# A minibinder against a PPOX class F420-dependent enzyme

An arginine in a surface loop marks this site on a probable F420-dependent enzyme of the PPOX class, from Pseudonocardiaceae. More basic residues follow it, and a loop rich in proline and glutamate lies nearby.

Target sequence: MSVTFNDATKALLDGKNFPVVATTNADGSPQSSVVWARRDGDTVVFATVQGRRKERNLRRDPRVSVSVFDMADPENYVEIRGRAEISVEGGRELIDELSRKYVGEDFPPEPPEVVRVLVRVVPEHVTGHSA

Starting binder sequence: MTERERLREEILKLLGNATEEQEKQLDLILIIYEYQKKEGVFSPHNMRMVVKAFFGNDLDEPLSKEQIEKVVEIFVKAVENN

Predicted structure:
Amino acid sequence: MSVTFNDATKALLDGKNFPVVATTNADGSPQSSVVWARRDGDTVVFATVQGRRKERNLRRDPRVSVSVFDMADPENYVEIRGRAEISVEGGRELIDELSRKYVGEDFPPEPPEVVRVLVRVVPEHVTGHSA
Amino acid sequence: MTERERLREEILKLLGNATEEQEKQLDLILIIYEYQKKEGVFSPHNMRMVVKAFFGNDLDEPLSKEQIEKVVEIFVKAVENN
């Protein structure tokens, strides 16, 4: 059975809020970071660069948590736990889309050595105040 | 000594005992700096976004806001001197 988002969760992900992504380091310790993200149906997508810590962590261990709260009402939040799927295809397009969502313009050009990847979080559990 | 090598040395001196992870990020930052210059899109704003992304996040020892600005200033001065 696939997990679907309710309207409150969709609103949190569609709005200009700042999700926190948690990944697992090689030694089992947590690492979290703030990302730009958007919803894609009943998944969450964010972009990162191949070789950065969160990408390396998710490649080794795809278990991921995404927490997002309403910037206007921070106790209105959800946590989405699931598994990450990483692809190079769509990564550059996604960072441009996210830049437009958050800043209003495309992301600055990057050389080919900077490989943008799309990370799709496929939800397994949605919890939190608005879940 | 190439510009990349000179800037790398100057930034490493600013960092002090740079970690291996910081050195990897610096190498990417330098590549992006050269690309921005080549493509005519260098600006303090664009370079700040890069330095914040690669030095300010996802590291055991991220740079402080003050350190990030000092790194950006090094790049700005390098461009102004050309």

All structures and changes in binding described here come from prediction, not measurement.

The arginine is the target's Arg52. The 82-residue binder initially meets it and the basic Arg53, Lys54 and Arg56 mainly through Glu21, the end of helix 3 and the following loop. Helices 2 and 3 also cover the target's Phe107 to Val114 stretch. Each mutation is made on the current lead, the best design so far.

## N57T

N57T likely favors complex formation, and the mutant becomes the lead. Threonine keeps this loop position's backbone hydrogen bond to the target's Arg52. Elsewhere, the binder's Gln25 gains contact with Arg52, and its Met49 with Val103. The branched side chain may help indirectly by settling the loop.

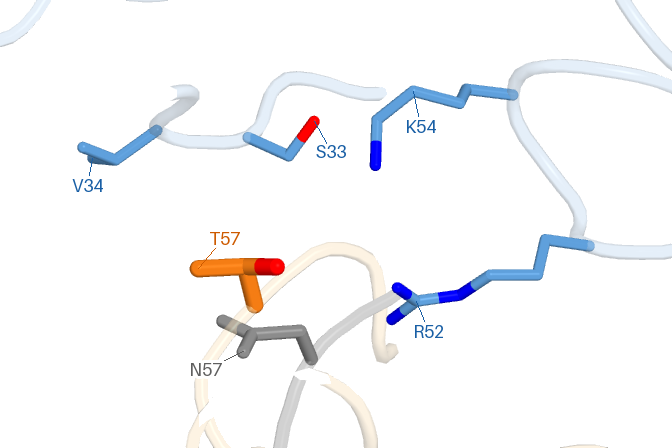
N57T beside target Arg52 and Lys54, with the old side chain gray, the new one orange and target residues blue. In every panel, a dashed line is a polar contact in that particular model; only those that persist from model to model count as bonds in the text.

## N46H+F54Y

The N46H+F54Y mutant's predicted affinity increases, and both mutations are kept. In helix 3, His46 rests on the target's Pro108, as asparagine did. Tyr54 preserves phenylalanine's contact with Val49 and adds hydrogen bonds to Glu110 and Arg116. Its hydroxyl is a plausible source of the gain, but this mutant cannot separate the two changes.

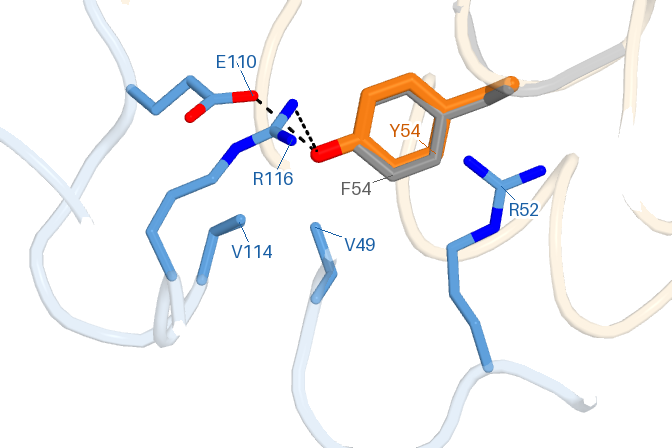
F54Y among target Val49, Arg52, Glu110 and Arg116.

## M49K

Swapping in M49K is expected to leave a weaker binder, so methionine stays. Met49, in helix 3, lies against the target's Val103 and Pro108, whereas lysine finds no lasting partner. A charged tip probably suits this nonpolar patch poorly.

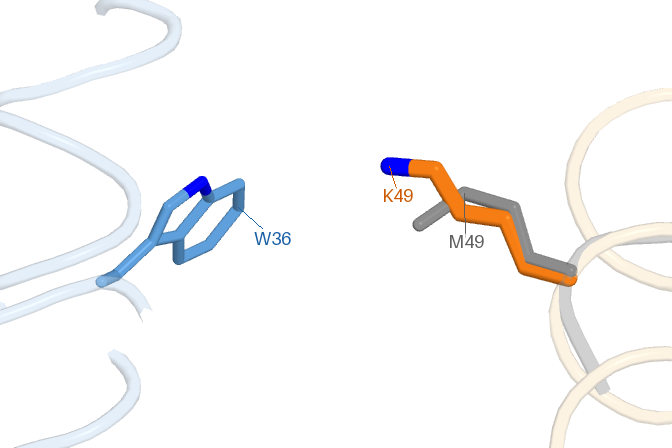
M49K near target Trp36, with the old binder laid onto the new pose.

## Q36H

Q36H probably makes a better binder and is carried forward. Both side chains hydrogen-bond from helix 2 to the backbone of the target's Pro109, and the more rigid histidine may do so at less cost in flexibility. The binder's Met49 regains contact with Phe107, although Tyr54 loses its bond to Arg116 and Asp58 its salt bridge to Arg52.

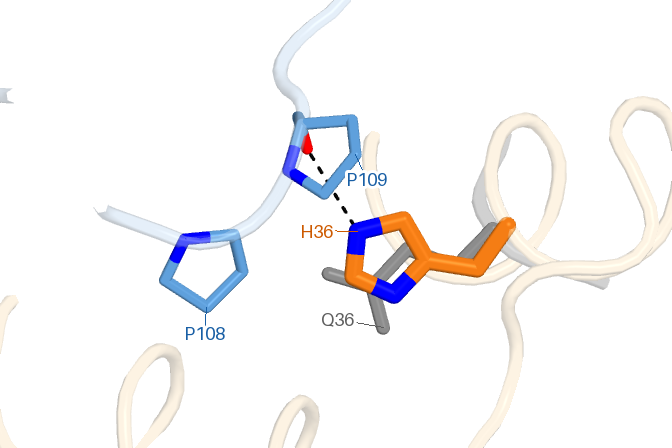
Q36H beside target Pro108 and Pro109.

## Y35R

With Y35R, the binder likely ranks far below the current lead. Tyr35, in helix 2, spreads across the target's Pro109, Glu110 and Pro111. Arginine retains only Pro111 and forms a salt bridge with Glu113, while several of the binder's hydrogen bonds to Arg52 disappear. The new charge pair apparently cannot replace a ring lying along the prolines.

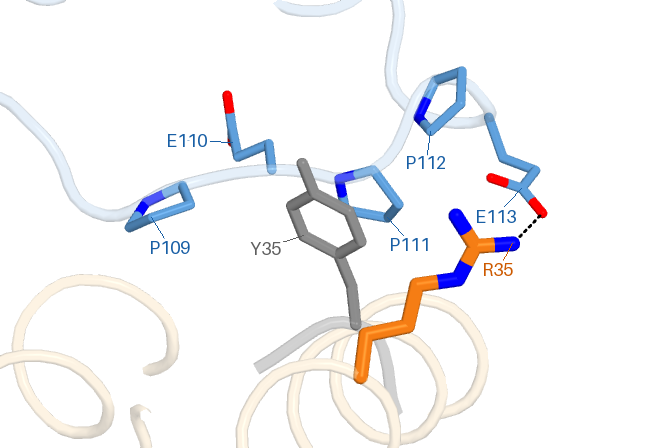
Y35R along target Pro109, Glu110, Pro111 and Glu113.

## Y54K+D58E

Y54K+D58E likely disfavors complex formation strongly, and neither mutation is kept. Lys54 on the binder gives up tyrosine's contacts and puts a positive charge near the target's Arg116. Glu58 pairs with Arg116 but abandons aspartate's hold on the target's Arg53 and Lys54. The binder's Glu21 also loses its salt bridges. Either mutation could be responsible.

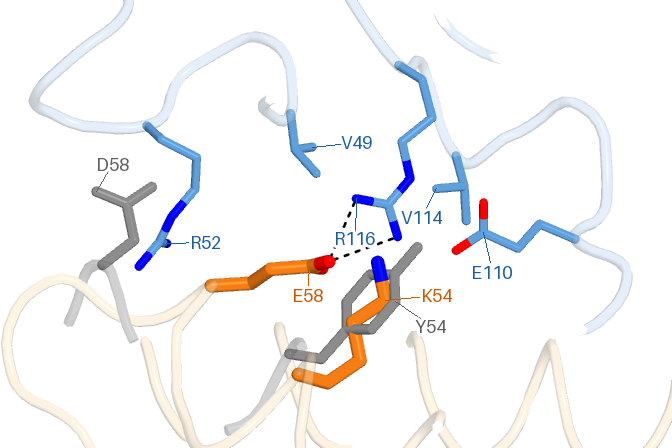
Y54K+D58E near target Val49, Arg52, Glu110 and Arg116, with the old binder laid onto the new pose.

## I31L

The I31L mutant's computed affinity rises, making it the new lead. From helix 2, isoleucine only grazes the target's Pro111 and Glu113, while leucine settles against them. Moving the branch outward may improve the fit, though leucine also suits a helix better.

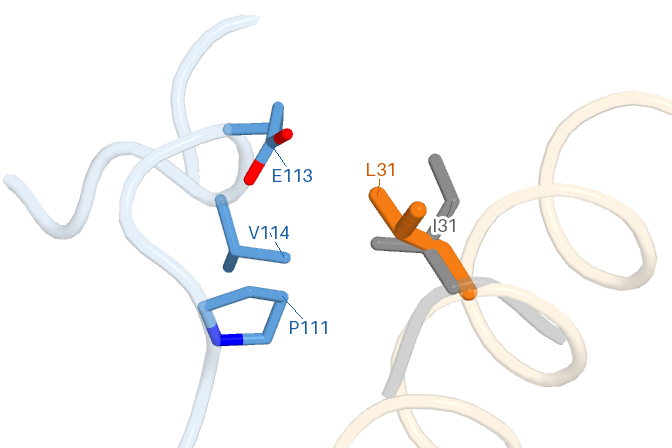
I31L facing target Pro111, Glu113 and Val114.

## H36V

Swapping in H36V is predicted to give a much weaker binder, so histidine remains. In the current lead, His36 both leans on the target's Pro109 and hydrogen-bonds to its backbone. Valine hardly reaches it. Since glutamine also makes that bond, the position seems to need reach and a hydrogen-bond donor.

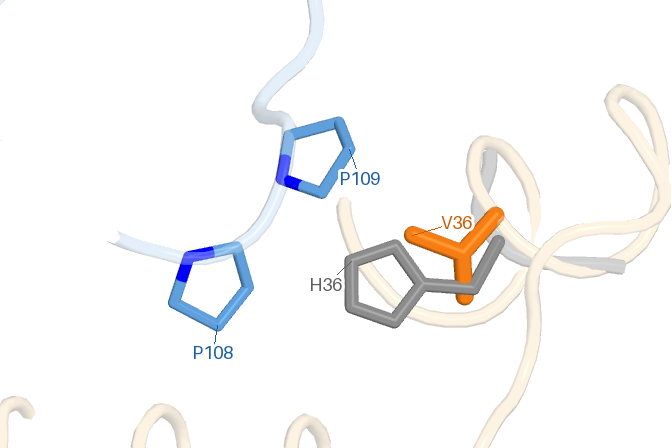
H36V next to target Pro108 and Pro109.

## Q25A

Q25A is probably an improvement in binding, and it joins the lead. Alanine forfeits this helix 2 position's hydrogen bond to the target's Arg52. However, the binder's Asp58 gains a backbone hydrogen bond to Arg52, and Tyr54 recovers its bond to Arg116. The smaller side chain may let these neighbors seat better.

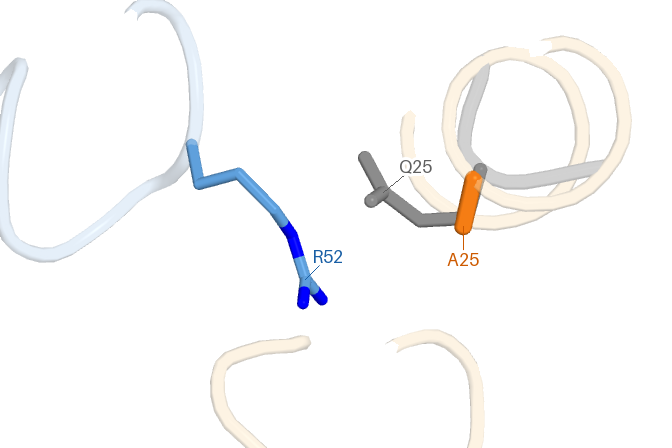
Q25A opposite target Arg52.

## D60Q

With D60Q, the binder likely ranks alongside the current lead, which is retained. Asp60, in the binder's loop, forms a salt bridge with the target's Arg53, which glutamine merely brushes. That charge pair seems to contribute little.

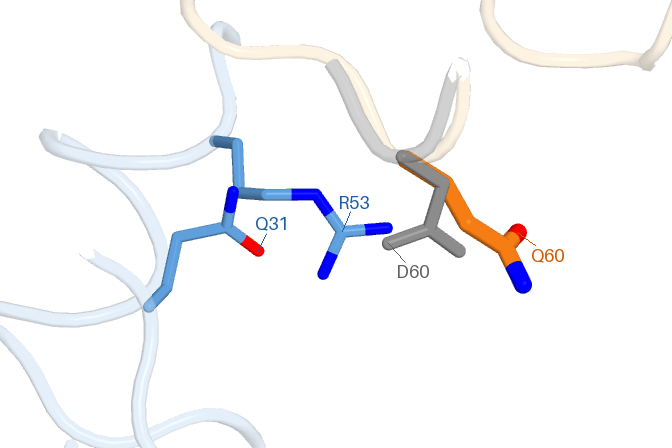
D60Q near target Gln31 and Arg53.

## H46N

H46N likely leaves complex formation essentially unaffected, and the lead keeps histidine. Either residue sits on the target's Pro108. This reversion suggests that F54Y supplied the earlier joint gain, although the binder has changed since then.

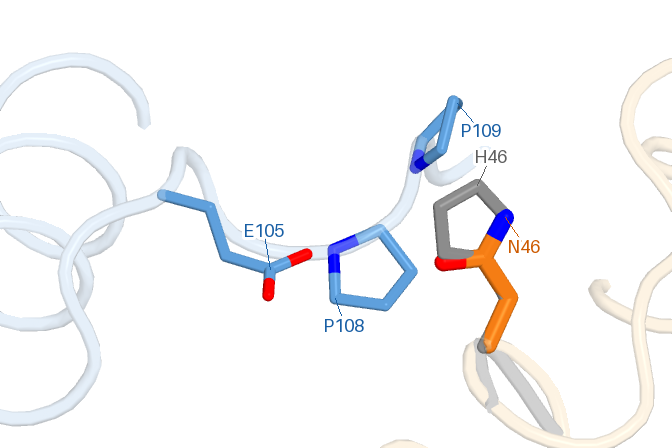
H46N near target Glu105, Pro108 and Pro109.

## L31D

The L31D mutant's predicted affinity is maintained, and the lead is unchanged. By now Leu31 only skims the target's Pro111 and Glu113, and aspartate does the same. Tolerance of an acid argues against an essential hydrophobic contact, leaving leucine's earlier advantage poorly explained.

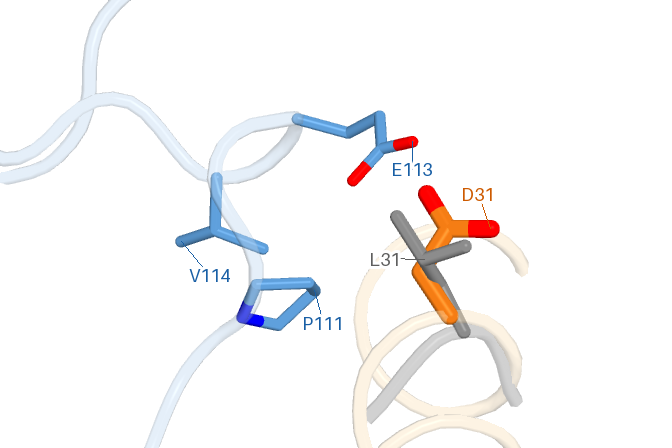
L31D opposite target Pro111, Glu113 and Val114.

## M49H

Swapping in M49H is expected to weaken binding greatly, and it is not adopted. Methionine fits against the target's Val103, Phe107 and Pro108. Histidine holds none of them steadily, and the binder shifts on the target. Together with M49K, this points to a need for a flexible, nonpolar side chain.

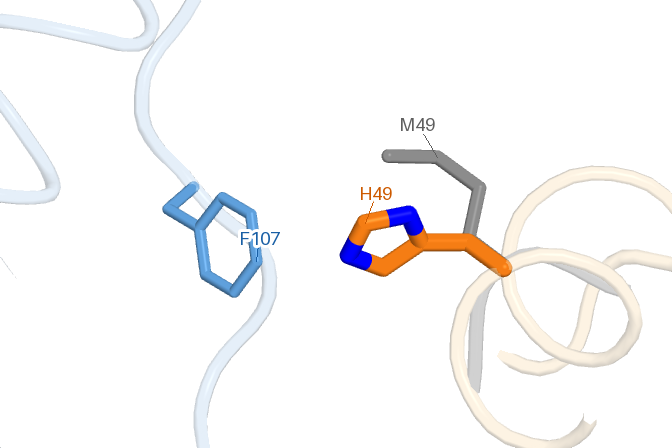
M49H near target Phe107, with the old binder laid onto the new pose.

## E21F

E21F probably makes a worse binder and is set aside. Glu21, in helix 2, forms salt bridges with the target's Arg53 and Arg56. Phenylalanine lies against these arginines but cannot offset their charge, and the binder's Lys24 now sits close to Arg56. Lost charge complementarity is the likely cost.

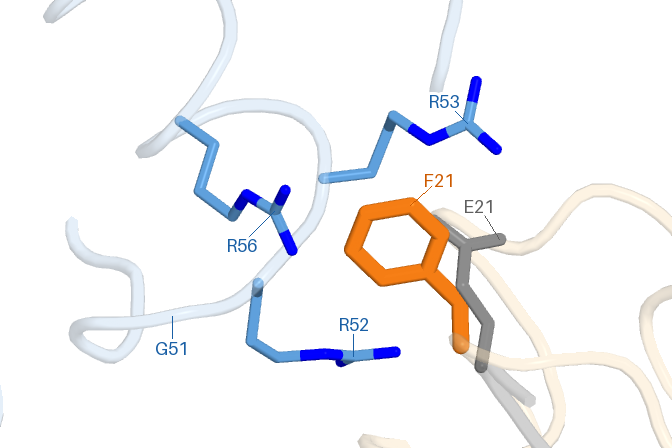
E21F against target Arg53 and Arg56.

## Y35H

With Y35H, the binder likely ranks level with the current lead, so tyrosine stays. Histidine covers the same target residues: Pro109, Glu110 and Pro111. Set against Y35R, this suggests that a flat ring matters more than tyrosine's hydroxyl.

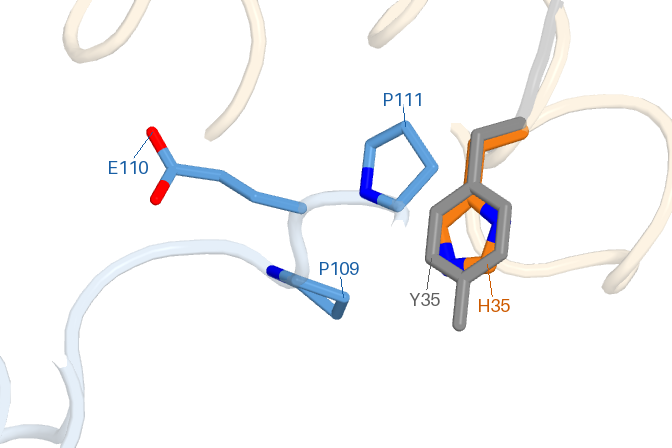
Y35H along target Pro109, Glu110 and Pro111.

## D58P

D58P likely disfavors complex formation by a wide margin and is dropped. Asp58 nestles against the target's Arg52, Arg53 and Lys54, bonding to the backbone of the latter two and pairing with the lysine's charge. Proline makes only glancing contact with Gln31, Ser33 and Arg52. It has neither a carboxylate nor a backbone NH, and may also distort the binder's loop.

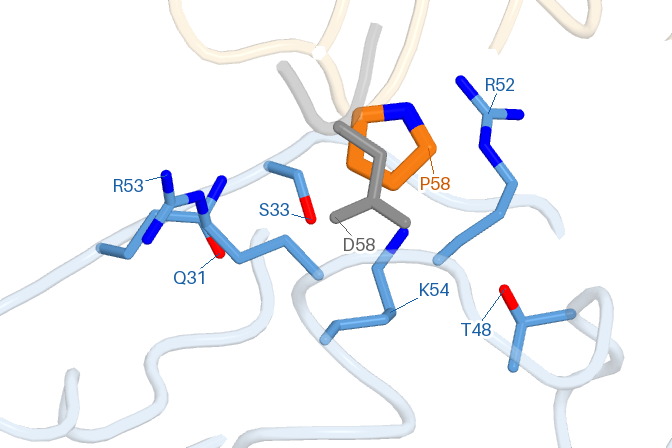
D58P near target Gln31, Ser33, Arg52, Arg53 and Lys54.

## E21D

The E21D mutant's modelled affinity is about the same, and glutamate stays in the lead. The shorter aspartate still forms salt bridges with the target's Arg53 and Arg56. Charge appears to count for more than length here.

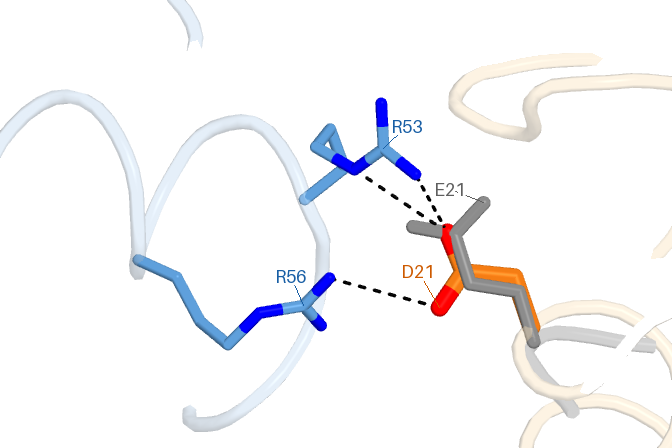
E21D facing target Arg53 and Arg56.

## The final design

The best design carries Q25A+I31L+Q36H+N46H+F54Y+N57T. It is predicted to bind far better than the starting design, with a confidently modelled interface.

Final binder sequence: MTERERLREEILKLLGNATEEQEKALDLILLIYEYHKKEGVFSPHHMRMVVKAYFGTDLDEPLSKEQIEKVVEIFVKAVENN

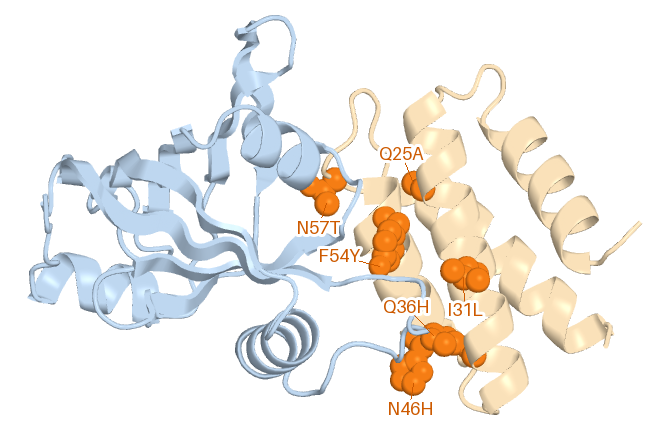
The final complex, with the target pale blue, the binder pale orange and side chains that differ from the start as orange spheres.

## What this target wants from a binder

Against the target's basic segment, the predictions favor acids: aspartate at binder position 58, where it meets both backbone and side chains, and either glutamate or aspartate at 21. They also favor threonine at 57, a small alanine at 25 and, probably, tyrosine at 54, linking Val49 with Glu110 and Arg116.

Along the proline-rich loop, they favor a flat ring at binder position 35, histidine at 36 to reach the Pro109 backbone, and methionine at 49 against Val103, Phe107 and Pro108. Positions 31, 46 and 60 tolerate the alternatives tried late in the series.

The predictions argue against lysine or histidine at 49, arginine at 35, valine at 36, phenylalanine at 21, proline at 58, and lysine at 54 combined with glutamate at 58. A new salt bridge is not expected to help when it displaces a close-fitting side chain.